User: What surface does this minibinder cover on its target, a FliH/SctL family protein from Paraclostridium?

Target: MGLRNGYEDGYKESYEDNIEKAKRESEEIINKASNILLQSNEQFTDFLKDSKKDIISLSISIAEKVLKEKFKDIDSMNNILEATIKEYEIKENFVIRTNAIHIEKINEQLNELKSQQLIKGESFILADDFIEPGNAIIETNKGRLIVGVDCVLEKVKEELL

Starting binder: MSPRLREALLEILRMASSSGSPDLAVGAAIVIVFAGATGDPEDVREAQEIIREFLEELRRRRQ

The two are predicted to dock like this:
């Protein structure tokens, strides 16, 4: 009589303990799965960020090479120099230093700008073999302006990286 | 688009519009690549406007 009652109470108590254990184990599994998903999403997001930087750097490097090779023509500096002179409204004397390949075309341009009264002061141009093709320096008594492909690419890198 | 980046992209177009190489199409493609690198789709649209306005200015000068 008492043994049978003890057995039934033990069984009922064990059944309720097993249900509660199963609930805790299920909750732990769900929490572990949730943490794995969160960690995986974070790792994937970090990978995408690193890949984006690498792609941007590669694109800049390719464009840099293309621009440097393509801006070596004798007249590569003419339009950018004209725009700079017009924007600056140069009323003072200035010197342009650039690669020897650009000298003839820039001289022609300076003479044309003088005939249009866009240059008021004296202007001079000097060949400088240390300046790569596609680059120039405009020097005035107020300072100097660096113009050309290297300056442009530096500005782009500063804005993008 | 920042004013510094806009000015740099316009400088690329000015150099690309000179005779010889690169032709203007290569310069415009590079401008679009750089504008796209910011990650903001509006910067690509602004770069397209810069290219269009530049081409219109070139057309006016040739007339």

Reply: It covers a mostly helical face, where hydrophobic target residues such as I60, L67, F71, I80 and V156 are bordered by polar N79 and charged K70, K155, E158 and E159. The binder's first two helices lie against it. All structures and outcomes here are computed, with scoring at the interface, and none is measured.

User: What happens with R4K/A8H/P22M/F34A in the binder?

Reply: Binder R4 forms salt bridges with target E158 and E159, A8 meets K155, and P22 has no lasting partner. F34 nestles among target I60, A63, L153, V156 and L160. The variant is far inferior by the score, with no reliable placement. Losing the ring may matter, but any replacement could contribute.

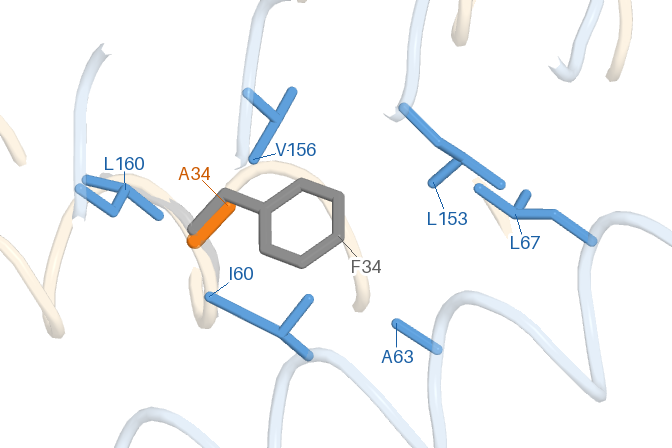
F34A (old side chain gray, new orange) overlaid on the earlier pose, near target I60, A63 and V156 (blue). The close-ups each come from a single predicted structure, whose polar contacts are dashed; the text goes by what most predictions agree on, which may be fewer bonds.

User: And F34N alone?

Reply: This swaps the same ring for a small amide. It is also far inferior, and its position is uncertain. That hydrophobic patch probably cannot satisfy a polar side chain.

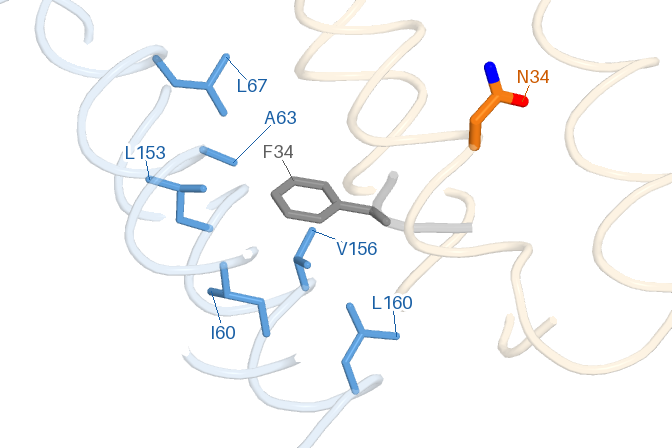
F34N overlaid on the earlier pose, near target I60, L153 and V156.

User: What about E11D?

Reply: Binder E11 touches target I80 and V152 and pairs with K155. By the score, the variant is superior and becomes the incumbent, the best design so far. D11 keeps the hydrophobic contacts but loses the salt bridge, so the contacts don't explain the gain.

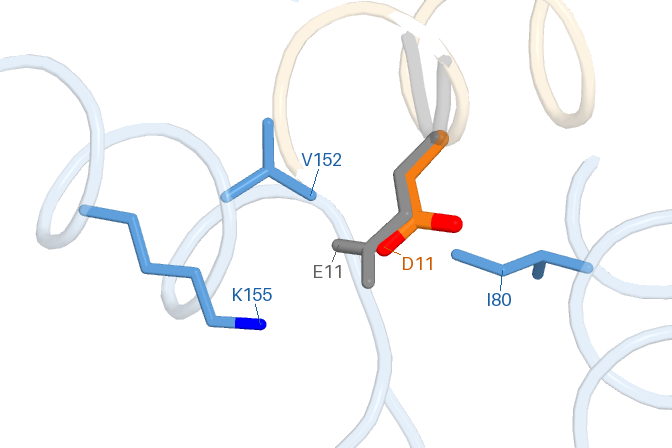
E11D beside target I80, V152 and K155.

User: How does R14Y/S18D/R61K fare?

Reply: Binder R14 lies against target N79, I80 and A83, S18 hydrogen-bonds to the D75 and N79 backbone, and R61 pairs with E82. The variant scores as inferior. Y14 keeps the same neighbors and D18 bonds to the N78 backbone, while K61 trades its salt bridge for a position near target K86. Repulsion there is one possible cause.

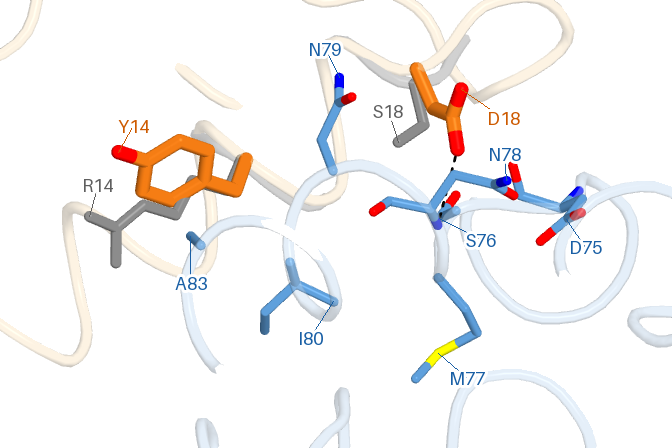
S18D and R14Y near target S76, N78, N79 and I80.

User: What does A16M/S18D/V26E/A37L do?

Reply: Binder A16 touches target F71, V26 touches K70 and A37 touches L160, while S18 has its backbone bonds. This combination is superior and takes over as incumbent. M16 reaches target L67 and K70, D18 bonds to S76 and the N78 backbone, E26 pairs with K70, and L37 meets I56. Longer hydrophobic side chains and matched charges plausibly help, though no replacement is isolated.

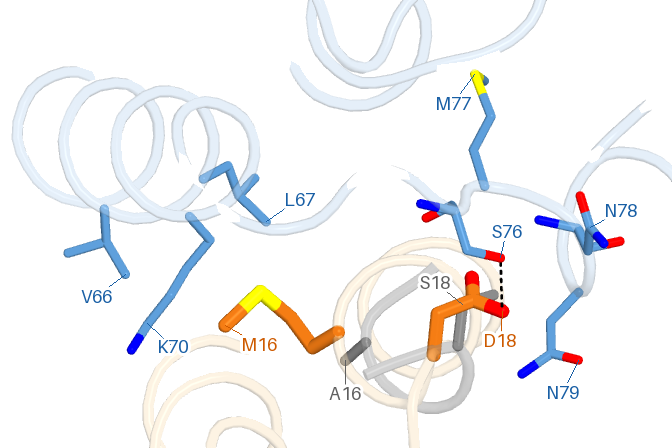
S18D and A16M near target L67, K70, S76 and N78.

User: And S2K/R4Q/R14G/S21D?

Reply: Binder S2 hydrogen-bonds to target E159, R4 pairs with E158 and E159, R14 covers N79, I80 and A83, and S21 has no regular partner. The score puts this far below the incumbent. K2 and G14 only graze the target, Q4 forms no salt bridges, and binder S17 and D18 lose hydrogen bonds. These losses probably add up.

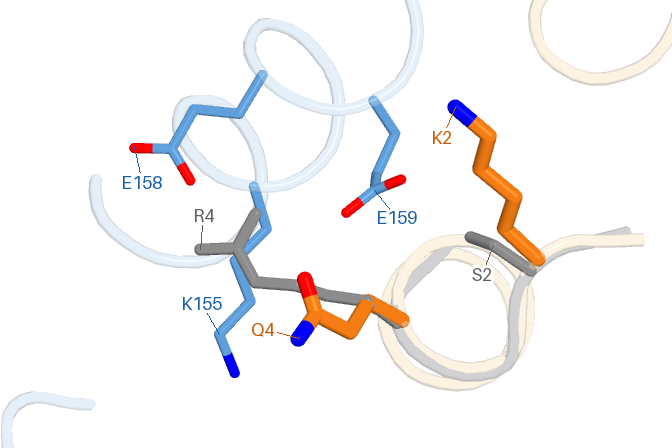
R4Q and S2K near target K155, E158 and E159.

User: What about A8F/I12Y/L37Y?

Reply: Binder A8 skims target V152, K155 and V156, I12 rests on V152, and L37 on I56. The variant is far inferior, with no trustworthy bound arrangement. The rings may crowd the interface, but their effects cannot be separated.

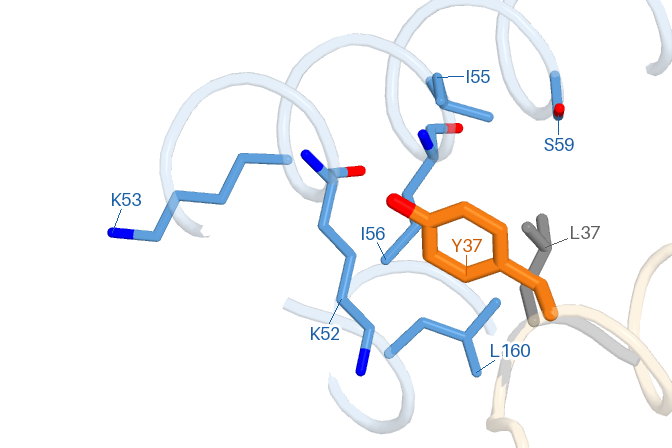
L37Y overlaid on the earlier pose, near target I56, S59 and L160.

User: How does I12L compare?

Reply: It replaces the isoleucine against target V152 with an isomer. By the score, it is far inferior. L12 hardly reaches V152, binder D11 loses that contact too, and R4 loses its E159 salt bridge. Isoleucine's branching near the backbone may help seat the helix.

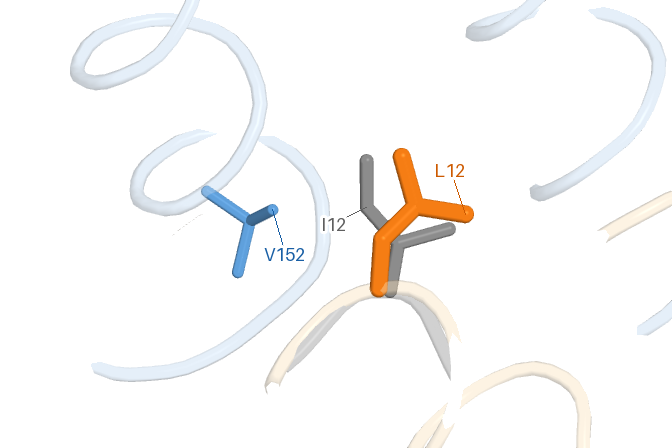
I12L beside target V152.

User: And R4K alone?

Reply: Binder R4 touches target K155 and pairs with E158 and E159. The variant scores about level, so the incumbent stays. K4 touches E159 without salt bridges, suggesting that positive charge nearby is enough.

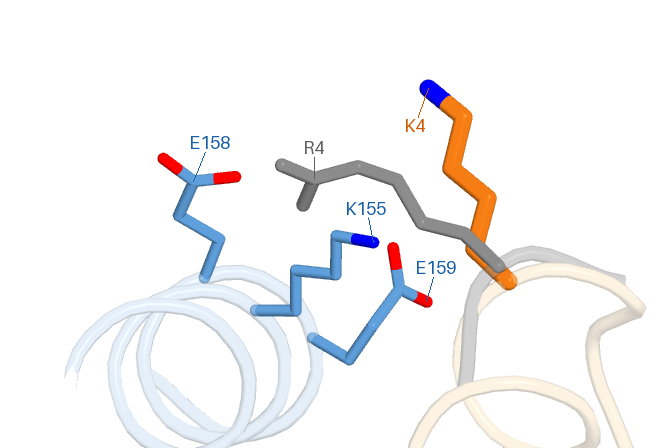
R4K near target K155, E158 and E159.

User: What happens with R14Y/S19G/L58E?

Reply: Binder R14 lies over target N79, I80 and A83, S19 brushes I74, and L58, in the third helix, has no steady contact. The result is superior by the score and is the new incumbent. Y14 covers the same residues, G19 and E58 add no contacts, binder E7 gains a salt bridge with K155, and L37 reaches L160. A ring may suit that surface, but R14Y also appears in an inferior variant, so the credit is unclear.

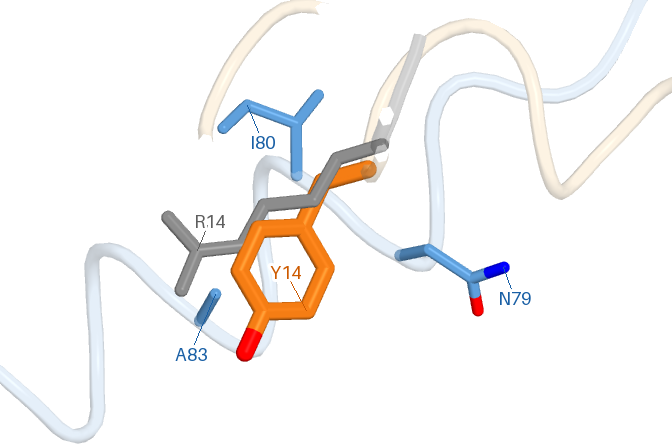
R14Y beside target N79, I80 and A83.

User: What about S17A?

Reply: Binder S17 hydrogen-bonds to target N79. The replacement is inferior. A17 has no hydroxyl and only grazes N79, so the lost bond is the likely cost.

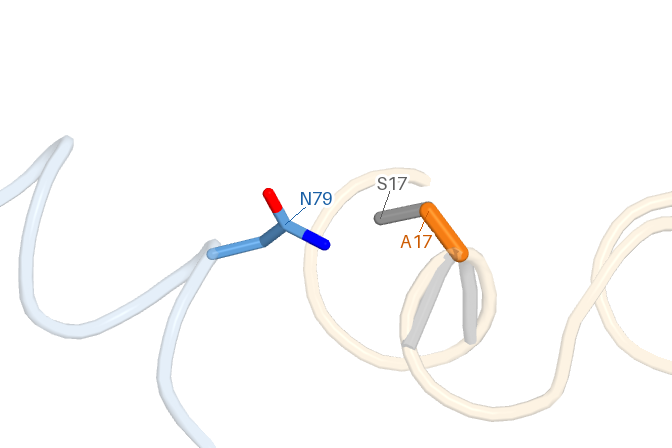
S17A near target N79, with the old binder overlaid on the new pose.

User: How does R4F/I30Y/L37F fare?

Reply: Binder R4 has its acidic partners, I30 sits against target A63, V66 and L67, and L37 against I56 and L160. This variant is far inferior. F37 adds contact with S59, but F4 cannot form salt bridges and Y30 retains only A63. Lost charge and poorer fit may both count.

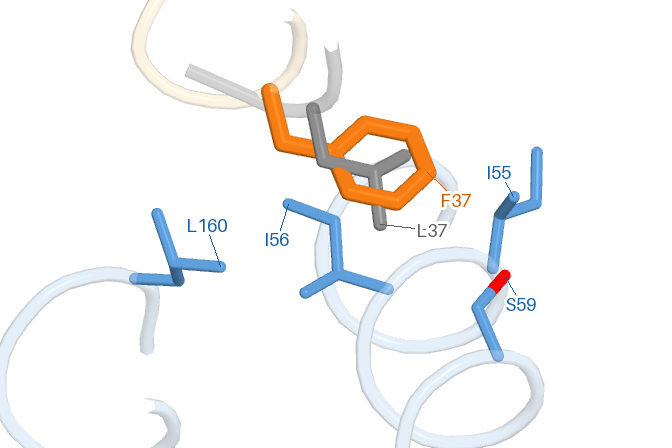
L37F near target I56, S59 and L160.

User: And M15V/M16K/D18T/T38F?

Reply: Binder M15 fits among target F71, I80, G148, V149 and V152, and M16 meets L67 and K70. D18 bonds to S76, N78 and N79, and T38 brushes L160. The score is far inferior, and the binder's location is unresolved. Valine may underfill the pocket and K16 may repel target K70, though neither is isolated.

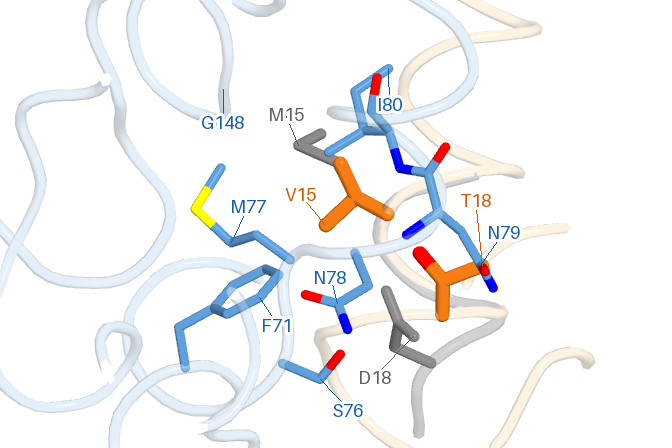
M15V and D18T overlaid on the earlier pose, near target F71, S76 and I80.

User: What does S2D/E7Y/F34L do?

Reply: Binder S2 bonds to target E159, E7 pairs with K155 while near E87, and F34 spans S59, I60, A63, L153 and V156. The variant comes out inferior. D2 puts negative charge beside E159, Y7 loses the salt bridge, and L34 reaches only V156 and L160. Each could contribute.

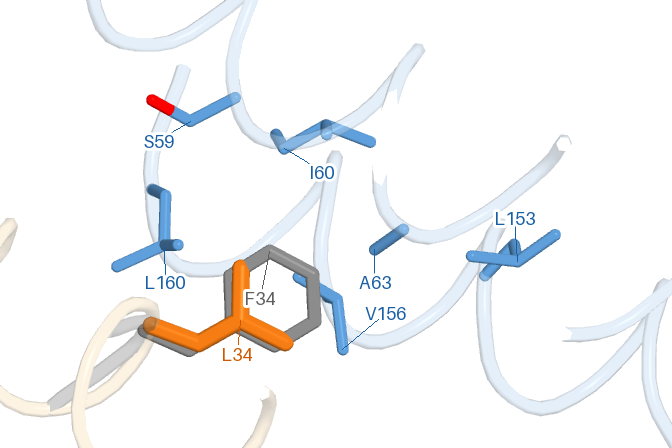
F34L near target I60, A63, V156 and L160.

User: What about A29L?

Reply: Binder A29, in the second helix, has no consistent target contact. The score is essentially unchanged, and the incumbent remains. L29 finds no partner either, which probably explains why.

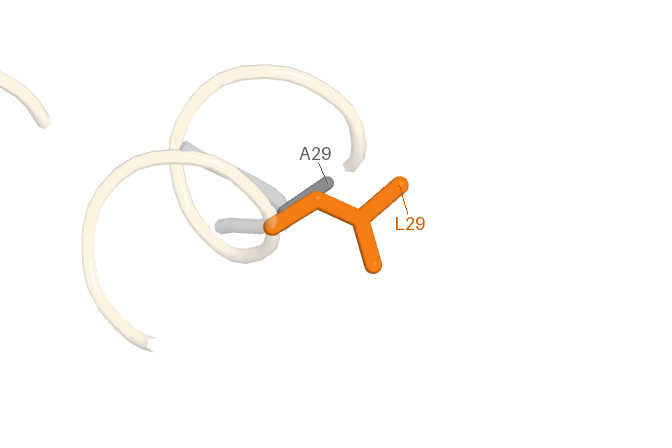
A29L, with no target residue close enough to draw.

User: And R4Q alone?

Reply: This neutralizes the binder residue paired with target E158 and E159. It is far inferior by the score. Q4 still touches E159, as K4 does in the level variant, so positive charge seems to matter more than the exact salt bridges.

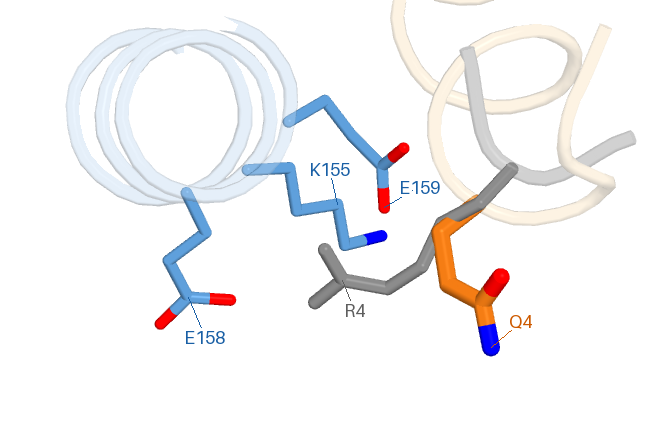
R4Q near target K155, E158 and E159.

User: How does Y14N/I30F/F34Y compare?

Reply: Binder Y14 covers target N79, I80 and A83, while I30 and F34 share the hydrophobic face around A63. The variant is far inferior, without a dependable placement. Lost coverage at 14, extra bulk at 30 and a buried hydroxyl at 34 are all possible causes.

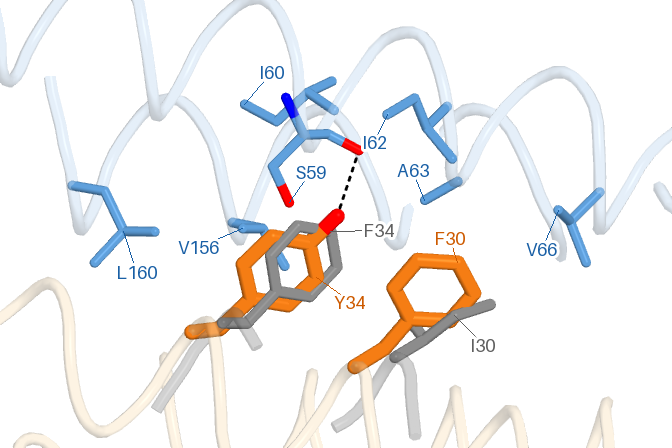
F34Y and I30F overlaid on the earlier pose, near target I60, A63 and V66.

User: Which design is best overall?

Reply: The incumbent carrying E11D/R14Y/A16M/S18D/S19G/V26E/A37L/L58E is far superior to the start by the score, and its interface is predicted with confidence.

Final binder: MSPRLREALLDILYMMSDGGSPDLAEGAAIVIVFAGLTGDPEDVREAQEIIREFLEEERRRRQ

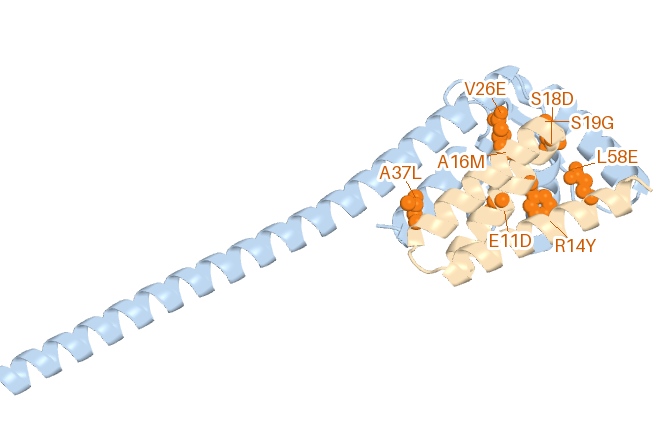
The final complex, with the target pale blue, the binder pale orange and changed side chains as orange spheres.

User: What does this target want from a binder?

Reply: Single replacements give the clearest guidance. The predictions favor binder F34 in the patch around target I60 and V156, isoleucine rather than leucine at 12 against V152, and a positive side chain at 4 near E158 and E159. They also favor serine at 17 for N79, and aspartate over glutamate at 11.

Combined replacements more tentatively support hydrophobic M15, M16, I30 and L37 in the binder, with Y14 over target I80, D18 at S76 and N78, and E26 opposite K70.

The predictions disfavor a small polar residue at 34, a neutral one at 4, and losing the hydroxyl at 17. New rings at 8, 12, 30 and 37 appear only in far inferior combinations, so they call for caution.